Engineer: What is the starting design, and how does it sit on its target?

The target is a bacterial RsmE family RNA methyltransferase, possibly just one domain: NVELLVSVTIAMGFPKGDKLEFVAQKATELGMTALWAFPADWSVVKWDGKKLAKKAEKLEKIAQGASEQSKRNRIPAVRLFEKKSDFLAQL

The binder is a nanobody, with both chains numbered sequentially: QVKLEESGGGSVQTGGSLRLTCAASGRTASIFDMGWFRQAPGKEREFVSGISLNGGNTGYADSVKGRFTISRDNAKNTVDLQMNSLKPEDTAIYYCAASQVSSKLRNEDQYSYWGQGTQVTVSS

Modelled complex:
Amino acid sequence: NVELLVSVTIAMGFPKGDKLEFVAQKATELGMTALWAFPADWSVVKWDGKKLAKKAEKLEKIAQGASEQSKRNRIPAVRLFEKKSDFLAQL
Amino acid sequence: QVKLEESGGGSVQTGGSLRLTCAASGRTASIFDMGWFRQAPGKEREFVSGISLNGGNTGYADSVKGRFTISRDNAKNTVDLQMNSLKPEDTAIYYCAASQVSSKLRNEDQYSYWGQGTQVTVSS
Repeated sequence: NVELLVSVTIAMGFPKGDKLEFVAQKATELGMTALWAFPADWSVVKWDGKKLAKKAEKLEKIAQGASEQSKRNRIPAVRLFEKKSDFLAQL
Repeated sequence: QVKLEESGGGSVQTGGSLRLTCAASGRTASIFDMGWFRQAPGKEREFVSGISLNGGNTGYADSVKGRFTISRDNAKNTVDLQMNSLKPEDTAIYYCAASQVSSKLRNEDQYSYWGQGTQVTVSS
């Protein structure tokens, strides 16, 4: 069992480019249980729920691979928010 | 890797009540936004109700407001839909859906995981 004794969630703004995929991979390798991402004030990309669902599926696959490489028993949860207000409402 | 299983469907007379439960299981640590949708014969699937992860945001189709109540129990990974004052037009297959994104609860496209559905039949 290589899972952390506590649940750790990283929350961050959508970065430029495909850096979110890198963060998902590295956070998973470091033992995070979840990654939540939301559009920051400087974000120029506006994705609808369908596009966000596809990105979340891709990020989940990346986290799956990283979990297997790190011998974790659970796949970390990835959650994406369409609006910053949706993220703030869940805090 | 999330599996959703609906239960609680069945037949009731007009004015009756049913309680649907959606149980989530899988390797993912938590259920995110959850929704109930329904599809009557010959009609498109439509939004019924939805609830955010912490329960602070709920949504209802106009046709069910005041009659249906959605709730969730994150410790059990379940979401319930209490359906009161049922009408024949509520007859449909009811599907539970789960989303990895937080967008619009009513937006069917955000939901990546779907249950097999449970039949609700309301007779006159």

Analyst: In CDR3, binder Q100 and S102 pair backbone to backbone with the target strand around L80, while V101 rests against target L52 and L80. In CDR1, D33 forms a salt bridge with target R79, and CDR2 reaches target Q90. All structures and outcomes here are computed by comparing predicted interfaces, and none is measured.

Engineer: Call the best design so far the parent. If the first trial makes F32L in CDR1 and D109E in CDR3, do we lose affinity?

Analyst: No, we are predicted to gain it, and both replacements carry forward. F32 only grazes target R79, whereas L32 packs against R79 and F81. E109 lies against target K50 as D109 does, and binder S30 gains a hydrogen bond to target E60. Leucine may fit the strand better, but this trial cannot apportion credit.

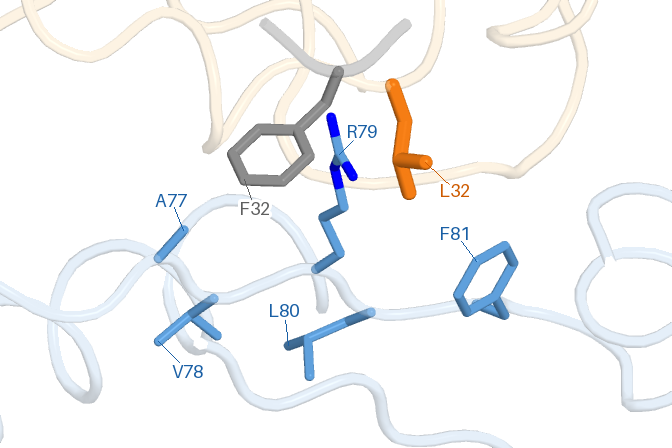
F32L beside target R79 and F81, with the old side chain gray, the new one orange and target residues blue. Throughout, dashed lines are the polar contacts of just the one model drawn; the discussion ignores those that don't recur across predictions.

Engineer: Is N107D, in CDR3, expected to increase affinity?

Analyst: No, little change is expected, so the parent stays. Either residue only brushes target G49, and the added charge finds no partner.

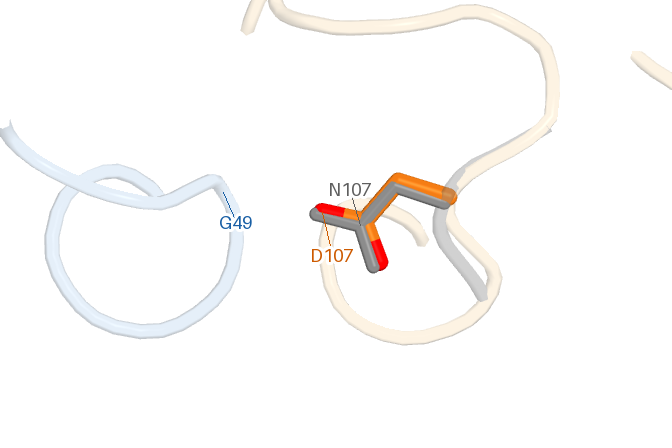
N107D near target G49.

Engineer: How would you characterise the impact of S52T, in CDR2, on the bound state?

Analyst: Its modelled stability is about the same, and we keep serine. Threonine gives up the hydrogen bond to target Q90 for a faint contact, suggesting that this bond contributes little.

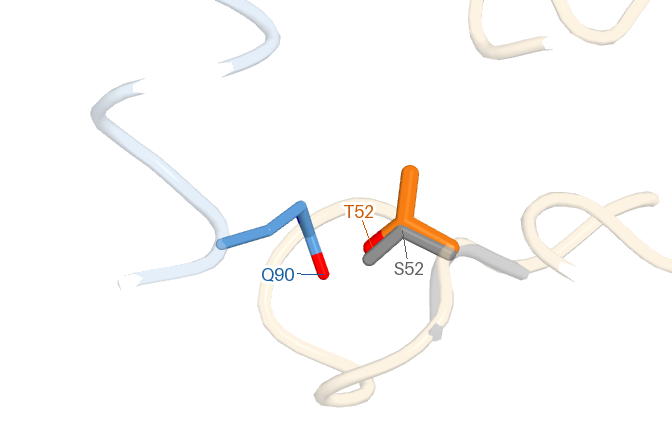
S52T near target Q90.

Engineer: Is the Q110K variant, in CDR3, going to bind worse?

Analyst: No, better by prediction, and it becomes the parent. Both residues lie against target G49, so the contact changes are elsewhere. Binder E109 gains a salt bridge with target K50, V101 trades target L80 for A53, and S103 loses its hydrogen bond to target E82. Lysine may help indirectly, by altering how the loop settles.

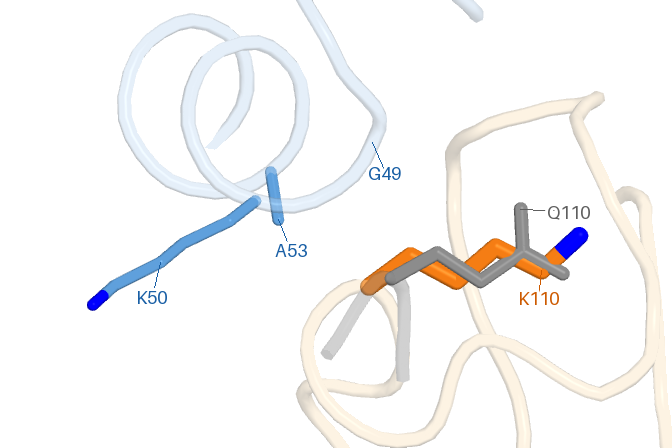
Q110K beside target G49, K50 and A53.

Engineer: Do L53F in CDR2 and K110S together disrupt association?

Analyst: Yes, predicted association weakens, and neither is kept. F53 presses on target R79 and Q90, which leucine only skims, but binder N54 loses its hydrogen bond to Q90. S110 still meets target G49. The bulky ring or the lost lysine could be responsible.

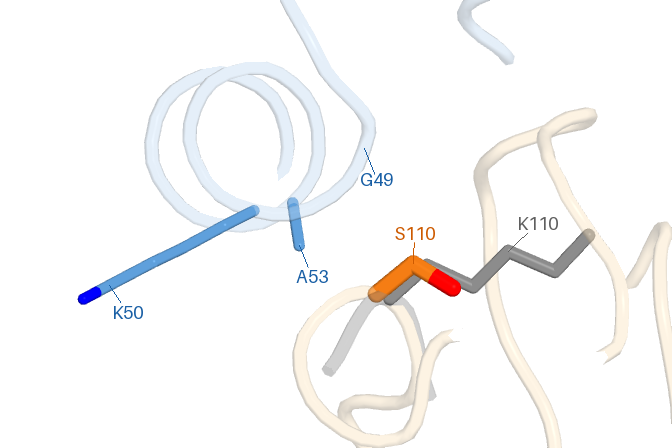
K110S beside target G49, K50 and A53.

Engineer: Tell me whether L32F with V101E gains or loses affinity.

Analyst: It loses heavily in the prediction, and we drop it. No reliable binding arrangement emerges. In the parent, V101 sits against target L52 and A53, a nonpolar patch where burying a carboxylate should be costly. Since the starting design accommodates F32, I suspect glutamate, though it is not tested alone.

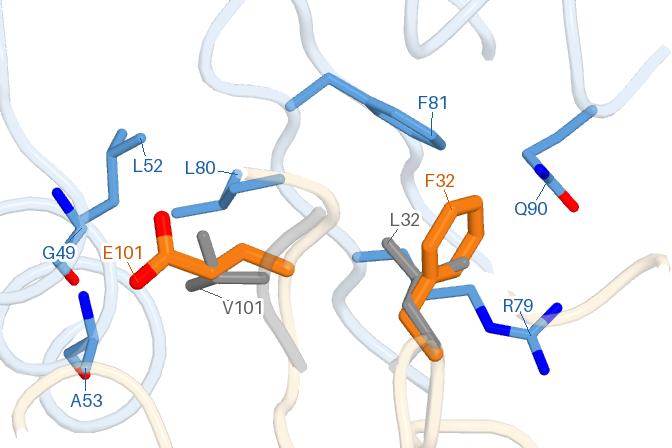
L32F and V101E overlaid on the parent's pose, near target L52, A53, R79 and F81.

Engineer: If we make S30T in CDR1 and Y113R in CDR3, do we lose affinity?

Analyst: No, predicted affinity holds about level, and the parent stays. Position 30 exchanges a hydrogen bond to target E60 for packing against A77. Position 113 exchanges a glancing contact with target E60 for a salt bridge to E57. These changes may offset each other, or each matter little.

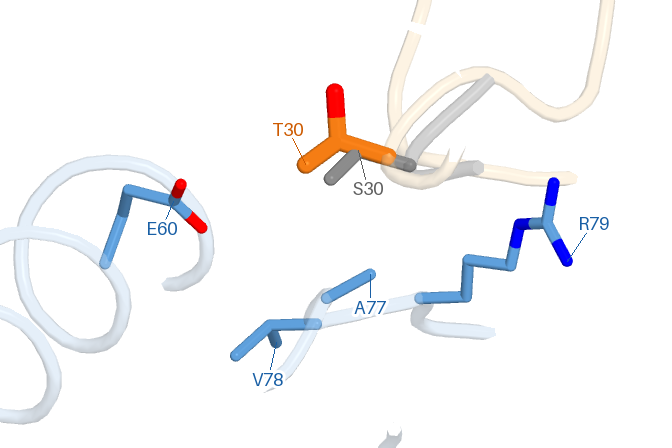
S30T near target E60 and A77.

Engineer: Is R27Y in CDR1, together with V101Y, expected to increase affinity?

Analyst: No, a large decrease is expected, so both are discarded. The model cannot place this variant with confidence. The parent's R27 makes a salt bridge with target E60 and hydrogen bonds to the backbone of I75 and P76. Tyrosine there removes the charge, while at 101 it may crowd target L52 and A53. Either could explain the loss.

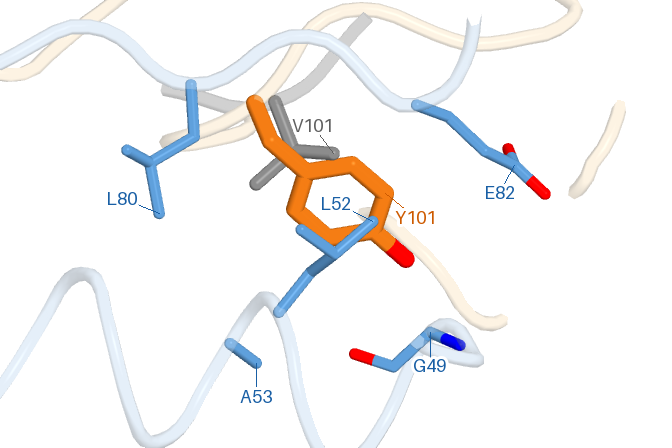
V101Y near target L52, A53 and L80.

Engineer: What does Q100H do to the bound state?

Analyst: It is predicted to destabilise it, so the parent keeps glutamine. Histidine preserves the backbone pairing with target L80 and packs against A56 and E60, but loses glutamine's hydrogen bonds to E60 and the V78 backbone. In this setting, the stiffer ring seems unable to meet those partners.

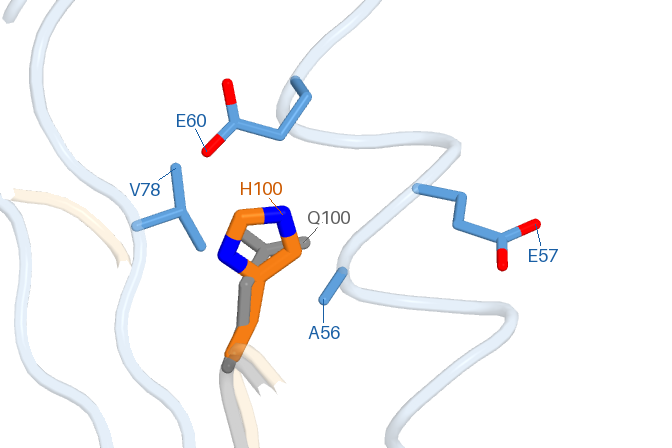
Q100H among target A56, E57, E60 and V78.

Engineer: Is the L32T variant going to bind worse?

Analyst: No, about equally in the model, and leucine stays. Threonine retains target R79 but loses F81. Binder L53 gains packing on target R79 and S103 regains its bond to target E82, while E109 loses its salt bridge. Those contacts appear exchangeable.

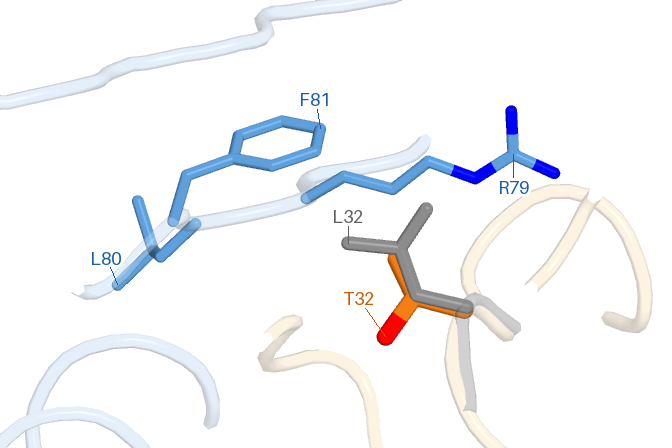
L32T beside target R79, L80 and F81.

Engineer: Do I31T in CDR1 and S103L in CDR3 disrupt association?

Analyst: Yes, severely by prediction, and the parent stands. No dependable pose remains. In the parent, the I31 backbone bonds to target R79 and S103 lies against target E82. A bulky, nonpolar leucine may suit that acidic neighbour poorly, but the two effects are not separated.

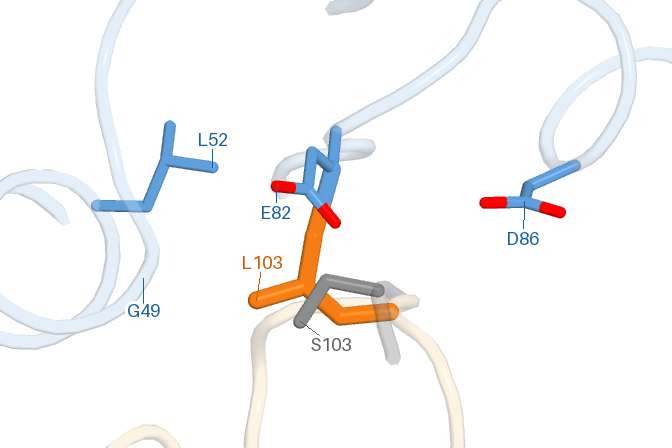
S103L near target E82 and D86.

Engineer: Tell me whether S112Y, in CDR3, gains or loses affinity.

Analyst: It loses predicted affinity and is set aside. Serine has only a slight contact with target A53. Tyrosine packs against target E57, but binder Q100 loses its hydrogen bond to the target V78 backbone. The larger side chain may nudge the loop out of place.

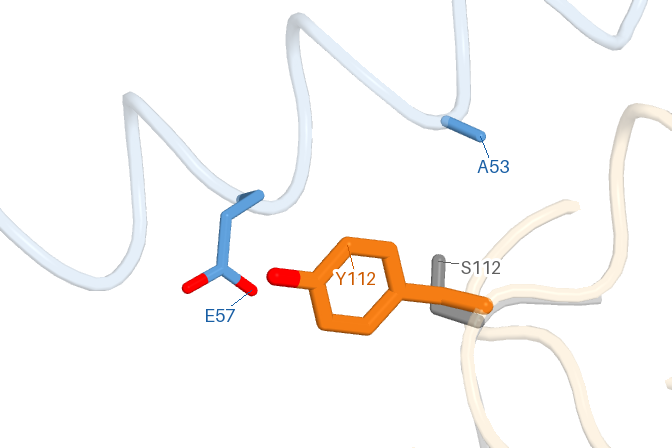
S112Y beside target A53 and E57.

Engineer: If we combine I31S with Q100H, do we lose affinity?

Analyst: No, the model predicts a gain, and this becomes the parent. H100 now packs against target V78 and bonds to its backbone, keeping the L80 pairing. S31 gives up the backbone bond to target R79, which binder A29 and L32 also release. Binder R27 trades its salt bridge for hydrogen bonds to target Q64 and S67, and T28 bonds to target E60. Since Q100H alone fares worse, I31S makes the difference here, perhaps by letting CDR1 resettle around histidine.

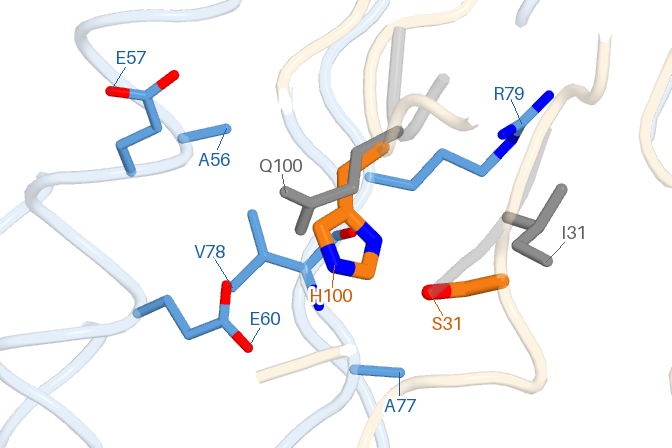
Q100H and I31S near target E60, A77, V78 and R79.

Engineer: Is V101Q with E109D expected to increase affinity?

Analyst: No, a steep decrease is expected, and neither carries forward. The complex has no trustworthy pose. Glutamine puts a polar amide where valine meets target L52 and A53, while aspartate shortens the side chain lying against target K50.

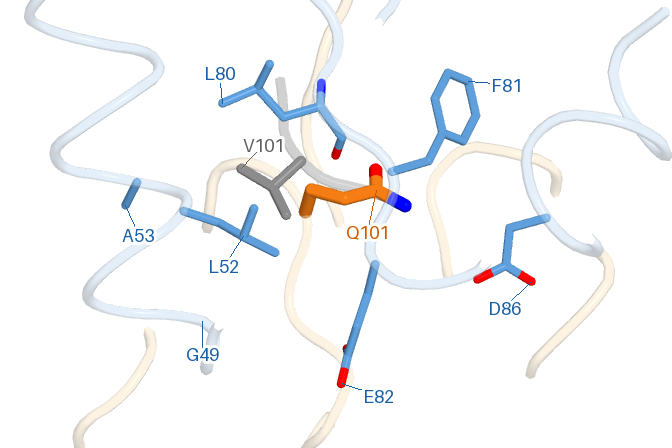
V101Q near target L52, A53 and L80.

Engineer: How does E109D alone affect the bound state?

Analyst: It is essentially unaltered in the prediction, and we retain glutamate. Either acid packs against target K50. That points to V101Q as the cause of the previous loss, consistent with this patch needing a compact, nonpolar residue.

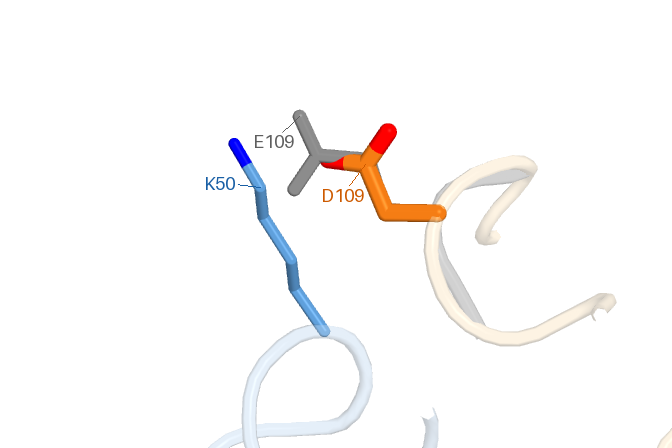
E109D beside target K50.

Engineer: Is the S31M variant going to bind worse?

Analyst: No, modelled binding is about equal, so serine stays. Methionine adds packing against target W36, A77 and R79 and restores the backbone bond to R79, with no clear benefit. Small size alone therefore seems not to explain I31S. Losing isoleucine's branching near the backbone might.

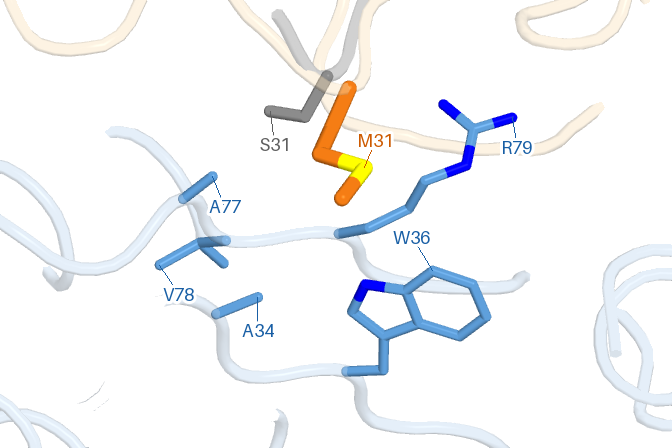
S31M beside target W36, A77 and R79.

Engineer: Do S102N and S103G, both in CDR3, disrupt association?

Analyst: Yes, it is predicted to weaken, and both serines stay. N102 keeps the backbone pairing with target L80 and E82 and adds contact with R79, but G103 scarcely reaches E82. Binder K104 gains a backbone bond to target E82, while R27 loses its bond to target Q64. Glycine may loosen the loop, though asparagine could share the blame.

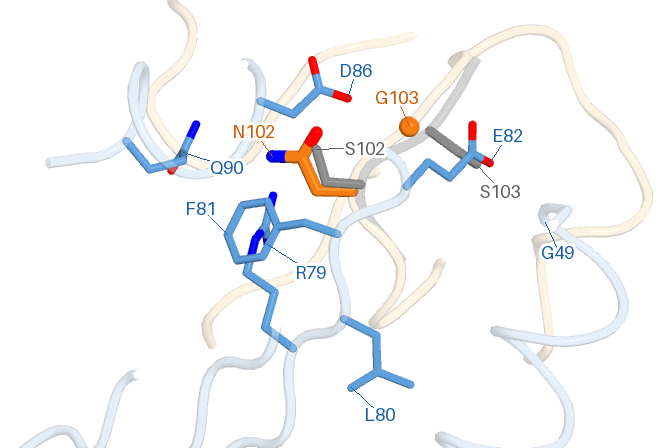
S102N and S103G near target R79, L80, F81 and E82.

Engineer: Tell me whether K110R gains or loses affinity.

Analyst: Neither, as predicted affinity is about unchanged, and lysine stays. Arginine also rests against target G49, and binder S103 recovers its hydrogen bond to target E82. Either long, positive side chain appears to serve.

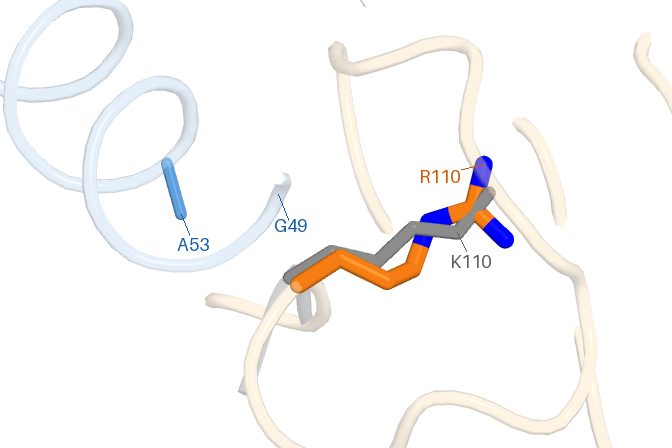
K110R beside target G49 and A53.

Engineer: Which design is best overall?

Analyst: The one carrying I31S, F32L, Q100H, D109E and Q110K. It is predicted to bind far better than the start, with moderate confidence in its interface.

Its sequence is: QVKLEESGGGSVQTGGSLRLTCAASGRTASSLDMGWFRQAPGKEREFVSGISLNGGNTGYADSVKGRFTISRDNAKNTVDLQMNSLKPEDTAIYYCAASHVSSKLRNEEKYSYWGQGTQVTVSS

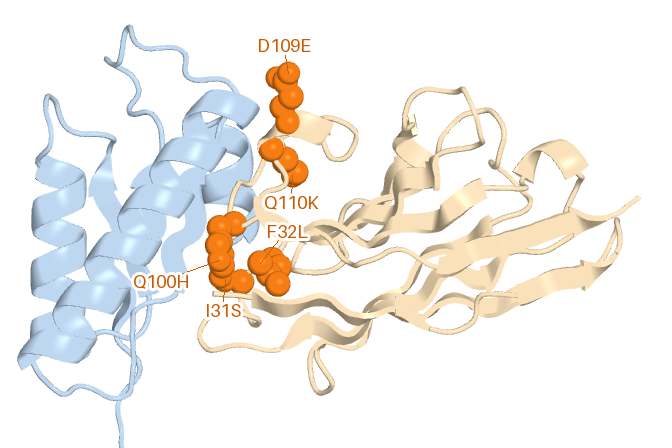
The final complex, with the target pale blue, the binder pale orange and side chains that differ from the start as orange spheres.

Engineer: So what does this target want from a binder?

Analyst: The predictions favor a CDR3 whose positions 100 and 102 pair backbones with target L80 and E82, with valine at 101 against target L52 and A53. Position 100 does best when it also hydrogen-bonds to the target V78 backbone, through glutamine or, with a suitable residue at 31, histidine. Around that core, they favor serines at 102, 103 and 112, either acid at 109, and lysine or arginine at 110. In CDR1, R27 and T28 bond to the target helix and D33 pairs with target R79, while position 32 accepts leucine or threonine.

They disfavor charged, polar or bulky residues at 101 and tyrosine at 112, and less conclusively the removal of R27 or S103. Extra contacts alone bring no dependable predicted gain, so preserving the strand pairing and its nonpolar neighbour comes first.